Target, the bacterial ribonuclease P protein component: MAGTGRFTKSDKLLSRAQFDAVFARKQSVGDRRLTLFFAPNQAGQPRLGLVVSTAFGNAVKRNLFKRRLREIFRRHRALLGAVDVIAMPARHGEARSAGHAELEQSWLALCVKASARGSN

Starting nanobody, numbered sequentially along the chain: EVQLLESGGGLVQPGGSLRLSCAASGRISSFIFLAWFRQAPGKERELVSEIISGSFINYADSVKGRFTISRDNSKNTLYLQMNSLKPEDTAVYYCNAARYVRGDLRDYWGQGTLVTVSS

Backbone model:
Amino acid sequence: MAGTGRFTKSDKLLSRAQFDAVFARKQSVGDRRLTLFFAPNQAGQPRLGLVVSTAFGNAVKRNLFKRRLREIFRRHRALLGAVDVIAMPARHGEARSAGHAELEQSWLALCVKASARGSN
Amino acid sequence: EVQLLESGGGLVQPGGSLRLSCAASGRISSFIFLAWFRQAPGKERELVSEIISGSFINYADSVKGRFTISRDNSKNTLYLQMNSLKPEDTAVYYCNAARYVRGDLRDYWGQGTLVTVSS
């Protein structure tokens, strides 16, 4: 069934060391709505970390952004290999006003850009 | 802990140019964001341009094509070349750096340098 893939513990970056490892790879792509950082992992599946600062908005807005990104990740998991991805709202442009569809458009486009950097 | 010091602001006529510099006390290669923000009187601070770790560069639409952000890691210095300046570019310009520390994104800010574009 199309809705059975849940976002579970195995889908998450959990520790500070895991976040630090992704940032240390210095691999990123971004647009006016999202910034994504990538690193290969040894978990055999994609994992998502989320960093949303208090400058983005109140707790309701931050949690909504996180919920949307988890849903988008879950729906498009097959586009990713064994990589860790950290997602943040872009610090410019339209991040605060972006809805689900716009964030999904950004996610898909940025995953293509990230794959192009890692291939060849 | 990290200190940022801007310089290069001043009074310039419309159509003119300025180059802003930001000297950092720490290694700028260690930050995931390096940026210029500006704040005009009566307005909120806005992002002008940023360098994101992994060499991705963003510009606000209002400055794209006129401003160029760059860095020199050996001098621990961030730059903003501002060309074709307009009165609406008048603002205090702030250097910003950010890195991930203890589970959070930590920002560091300079004191700002004033740019006035006036005939």

All structures and binding outcomes here were computed, and none was checked by experiment.

## Mutant 1: F33Y

The predicted effect of F33Y on binding was strongly negative. In the starting design, the first reference, F33 of CDR1 lay against target M88 and R91. With tyrosine, the complex could not be modelled reliably. The added hydroxyl may have found neither room nor a hydrogen-bond partner, and F33 was kept.

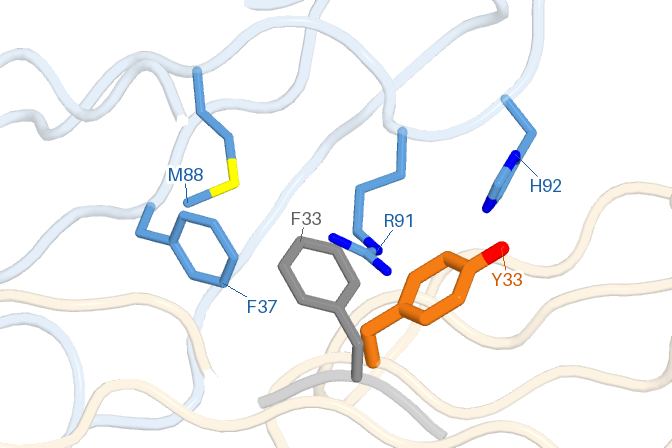
F33Y with the old side chain in gray, the new one in orange, and target F37, M88, R91 and H92 in blue. These views use one predicted model apiece and draw its polar contacts as dashes; a bond that most other predictions lack is treated as absent in the text.

## Mutant 2: F33W

Given F33W, the binder was expected to bind far worse than the reference. The phenylalanine's packing against target M88 and R91 again gave way to an uncertain binding geometry. Both larger aromatics had now failed, suggesting a site with little space beyond a phenyl ring. The replacement was dropped.

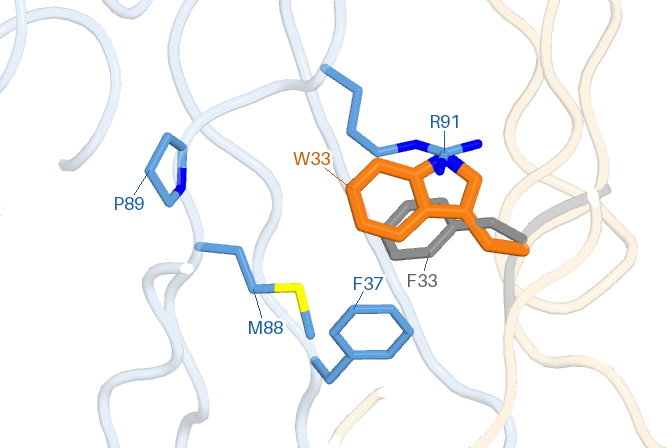
F33W overlaid on the earlier design's pose, with target F37, M88, P89 and R91.

## Mutant 3: S53N

Applied to the reference, S53N strongly disfavored predicted binding. Binder S53, in CDR2, had hydrogen-bonded through its backbone to target S28. Asparagine lost that bond and rested against target K26 and F37 instead. In this background, accommodating the longer side chain may have pulled the backbone out of position. Serine stayed.

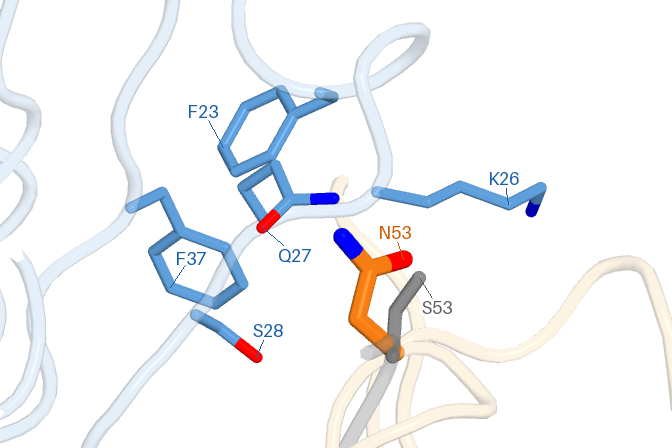
S53N with target F23, K26, Q27, S28 and F37.

## Mutant 4: R102L

Where R102L was made, computed affinity was preserved. R102 of CDR3 had sat close to target R16, two positive charges side by side, whereas leucine only grazed that residue. Removing the like charge brought no clear gain, perhaps because solvent had already screened the repulsion. The reference was unchanged.

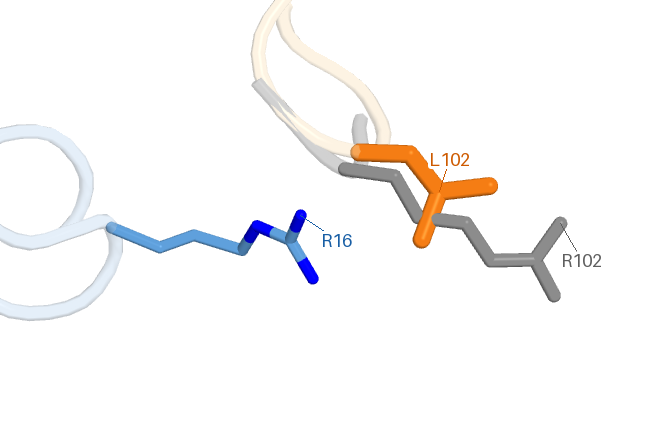
R102L beside target R16.

## Mutant 5: S53F

S53F had a large negative effect on modelled binding. The reference had a backbone hydrogen bond from binder S53 to target S28, but this mutant gave no trustworthy arrangement to compare with it. A phenyl ring was probably too bulky for this part of CDR2, and it was not kept.

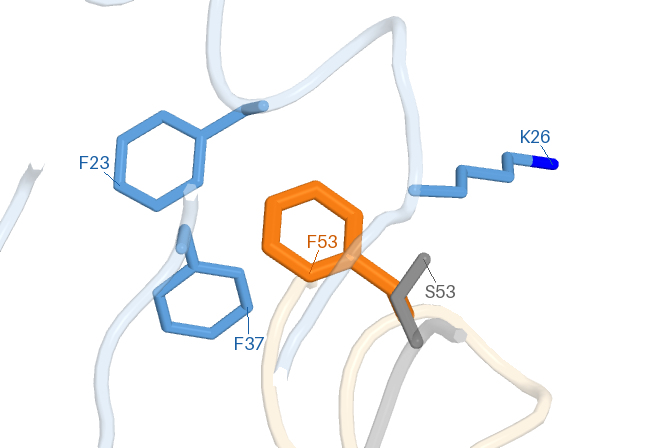
S53F with target F23, K26 and F37.

## Mutant 6: F56R

With F56R, the binder was predicted to bind the target better. F56 of CDR2 had touched only target G30, while arginine lay along S28, V29 and G30 of the same strand. Binder I52 lost its contact with target T35. The long, flexible side chain seemed to follow the strand better than a rigid ring, and no new salt bridge appeared. This mutant became the reference.

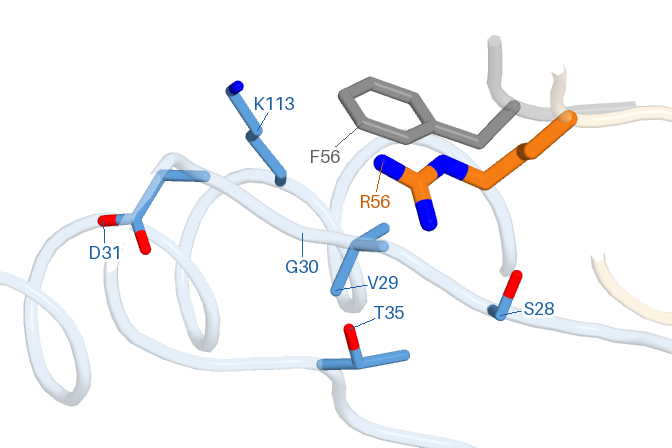
F56R with target S28, V29, G30 and T35.

## Mutant 7: A35Y

Added to the F56R reference, A35Y disfavored computed binding. A35 of CDR1 had scarcely reached target R91. Tyrosine hydrogen-bonded to it and pressed against both R91 and H92, and binder L105 also came to rest on R91.

However, the salt bridges from binder E50 to target R91 and binder D61 to target R32 disappeared, as did the packing of binder N58 against target H92. Binder R71 also approached the like charge of target K26. The new contacts apparently cost more than they returned, so A35 was retained.

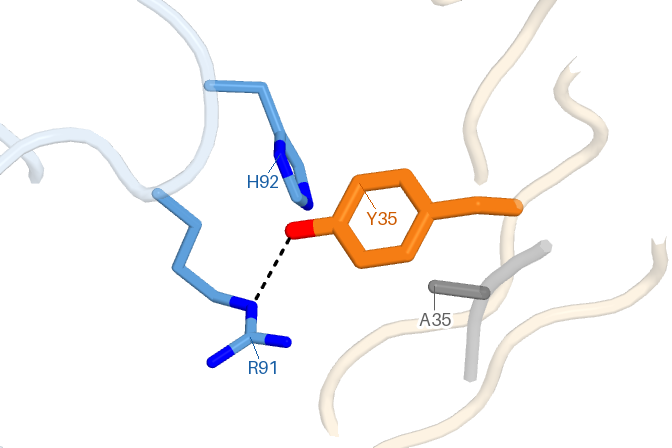
A35Y with target R91 and H92.

## Mutant 8: S53G

Predicted affinity slipped when S53G was made. In this reference, binder S53 made only glancing contact with target F23, K26 and S28, and glycine similarly brushed target K26 and F37. Such faint contacts did not explain the loss, although glycine may have left CDR2 too flexible. The replacement was discarded.

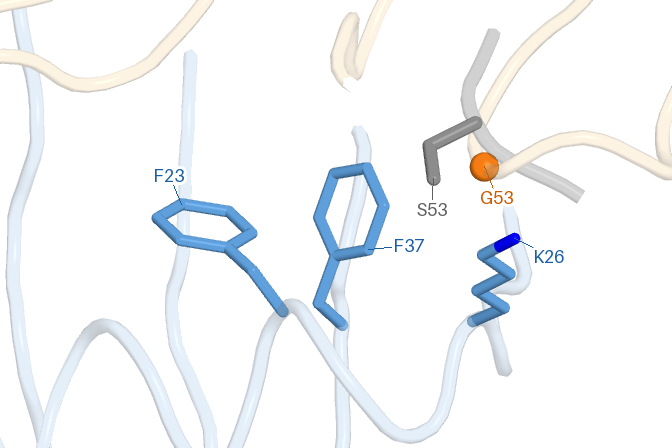
S53G with target F23, K26 and F37.

## Mutant 9: I32F

The effect of I32F on computed binding was sharply negative. I32 of CDR1 had nestled against the rings of target F23 and F37, and with phenylalanine the binder could no longer be placed with confidence. Hydrophobicity alone seemed insufficient here, with the ring probably a poor match for the space. I32 stayed.

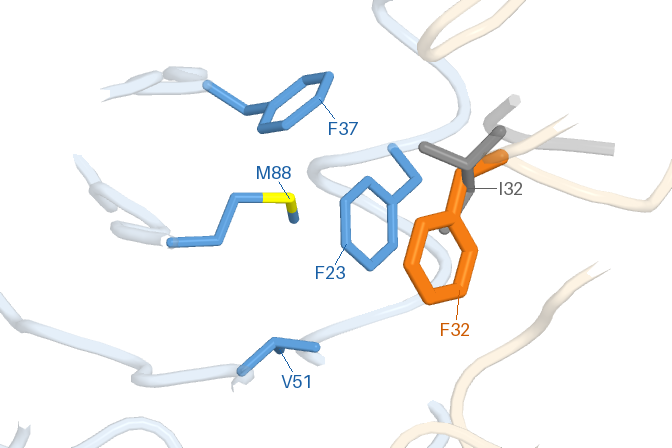
I32F with target F23, F37, V51 and M88.

## Mutant 10: D104V

Carrying D104V, the binder was expected to bind about as well as the reference. D104 of CDR3 had only skimmed target V52, and valine made no consistent contact. The position appeared peripheral, with little to gain from trading a charge for a nonpolar group. D104 was left in place.

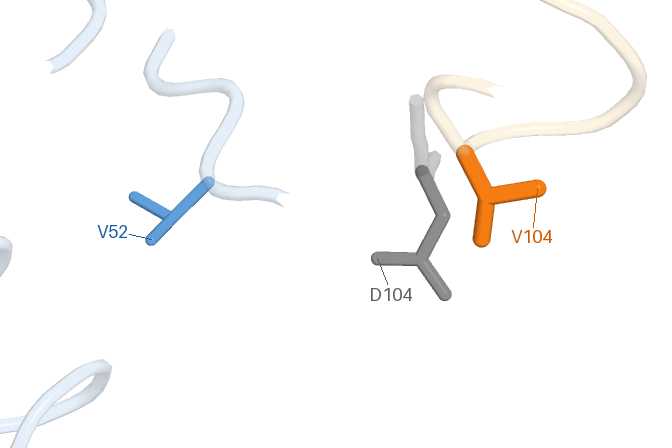
D104V with target V52.

## Mutant 11: S53N alongside R56

Applied to the reference that now contained R56, S53N was predicted to be binding-neutral. In place of serine's light contacts with target F23, K26 and S28, asparagine hydrogen-bonded to the F23 backbone and leaned on target K26 and F37. It was not adopted.

The same replacement had been very costly in mutant 3, so its effect depended on binder position 56. Possibly it was tolerated now because the backbone bond to target S28 was no longer there to lose, and the amide had found a partner.

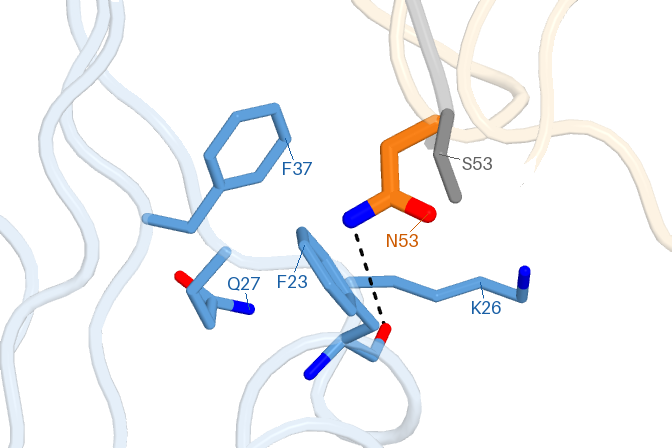
S53N with target F23, K26, Q27 and F37.

## Mutant 12: I32M

Where I32M was made, modelled affinity fell steeply. Isoleucine had contacted both target F23 and F37, but methionine held only F23. Taken with I32F, this suggested that compact, branched isoleucine fitted against the two target rings in a way that neither a ring nor a flexible chain could reproduce. The reference stood.

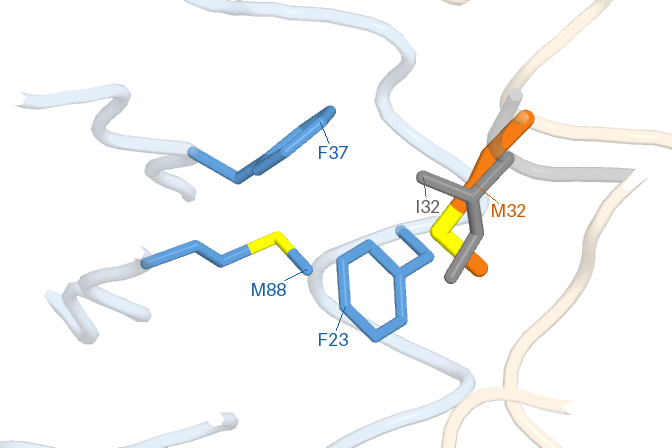
I32M with target F23, F37 and M88.

## Mutant 13: L105W

L105W had a positive effect on predicted binding. L105 of CDR3 had rested on the small, polar S53 of the target, whereas tryptophan reached target V51 and M88. The broad indole probably buried more nonpolar surface, extending the patch where binder F33 already met M88. The new reference carried F56R/L105W.

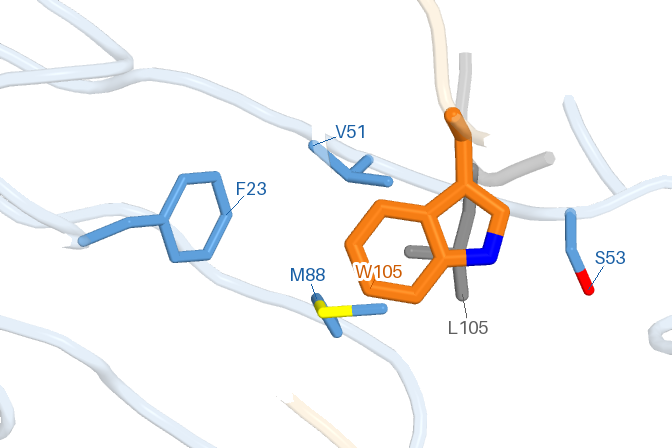
L105W with target F23, V51, S53 and M88.

## Mutant 14: G54D

Given G54D, the binder was predicted to bind better than the reference. G54 of CDR2 had made only marginal contact with target K26. Aspartate sat against target S28, hydrogen-bonded to its backbone and side chain, and formed a salt bridge with target R117. Binder R56 gave up its packing against S28, but the carboxylate's pairing with nearby donors and a positive charge seemed to outweigh this. The reference became G54D/F56R/L105W.

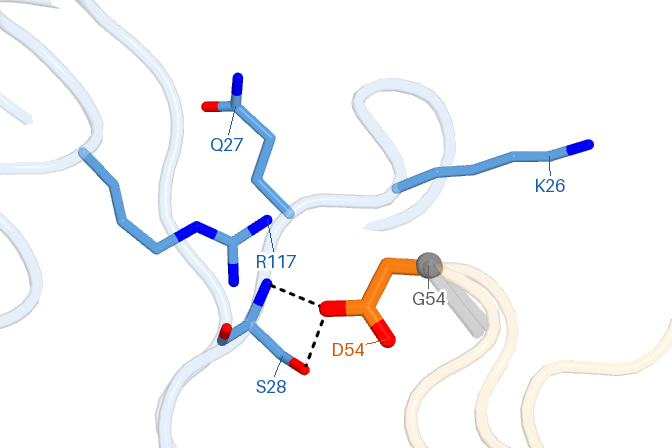
G54D with target K26, Q27, S28 and R117.

## Mutant 15: N96G

In the updated reference, N96G was neutral for computed binding. N96 of CDR3 had hydrogen-bonded to target R91. Glycine had no lasting target contact, while binder D107 gained a hydrogen bond to target S53. That bond may have compensated, or the salt bridges from binder E50 and D107 may have held R91 well enough. N96 was kept.

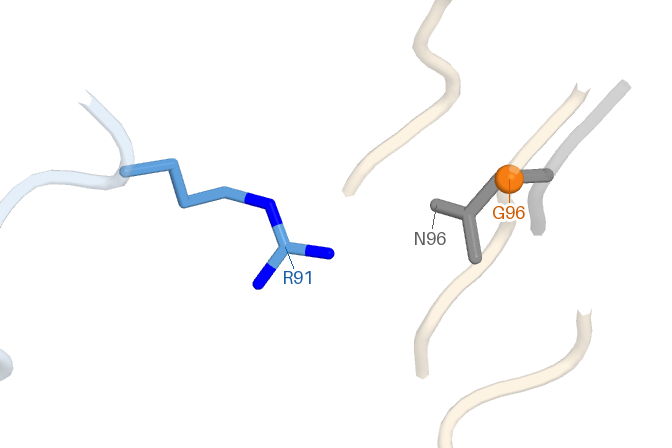
N96G with target R91.

## Mutant 16: A35M

With A35M, predicted affinity dropped far below that of the reference. Methionine pressed on target R91, which alanine had hardly touched, but R91 lost its packing with binder F37 and its salt bridge to binder E50. Binder D54 also stopped packing against target S28. As with tyrosine, a larger residue at position 35 appeared to crowd R91 away from better partners. The replacement was rejected.

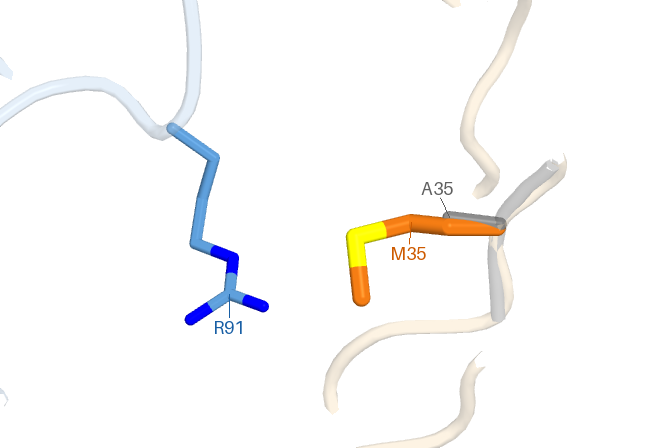
A35M with target R91.

## Final design and what the predictions favored

The best design carried G54D/F56R/L105W. Its interface was modelled with confidence, and its predicted binding was far better than that of the starting nanobody.

Final sequence: EVQLLESGGGLVQPGGSLRLSCAASGRISSFIFLAWFRQAPGKERELVSEIISDSRINYADSVKGRFTISRDNSKNTLYLQMNSLKPEDTAVYYCNAARYVRGDWRDYWGQGTLVTVSS

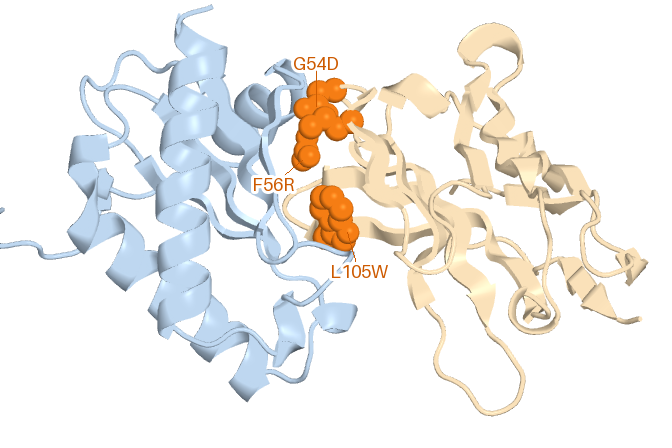
The whole final complex, with the target in pale blue, the binder in pale orange, and the side chains from G54D/F56R/L105W as orange spheres.

The predictions favored closely fitted hydrophobic side chains over target F19, F23, F37, V51 and M88, supplied by binder I32, F33, I52, Y100 and W105. Among the residues tried, position 32 preferred branched isoleucine, position 33 a plain phenyl ring, and position 105 a large aromatic.

Target R91 was held by the acidic binder residues E50 and D107, with binder F33, F37 and L47 packed around it, an arrangement best preserved by a small alanine at position 35. Along target S28 to G30, the models favored a long arginine at binder position 56 and an aspartate at 54 that could reach both target S28 and R117.

The predictions argued against added bulk at binder positions 33 and 35, a different shape at 32, and glycine or phenylalanine at 53, where serine was the safest choice and asparagine was tolerated only alongside R56. The replacements tried at 96, 102 and 104 made little difference. Overall, the models rewarded new contacts at 54, 56 and 105 and disfavored those that came at the expense of the salt bridge from binder E50 to target R91.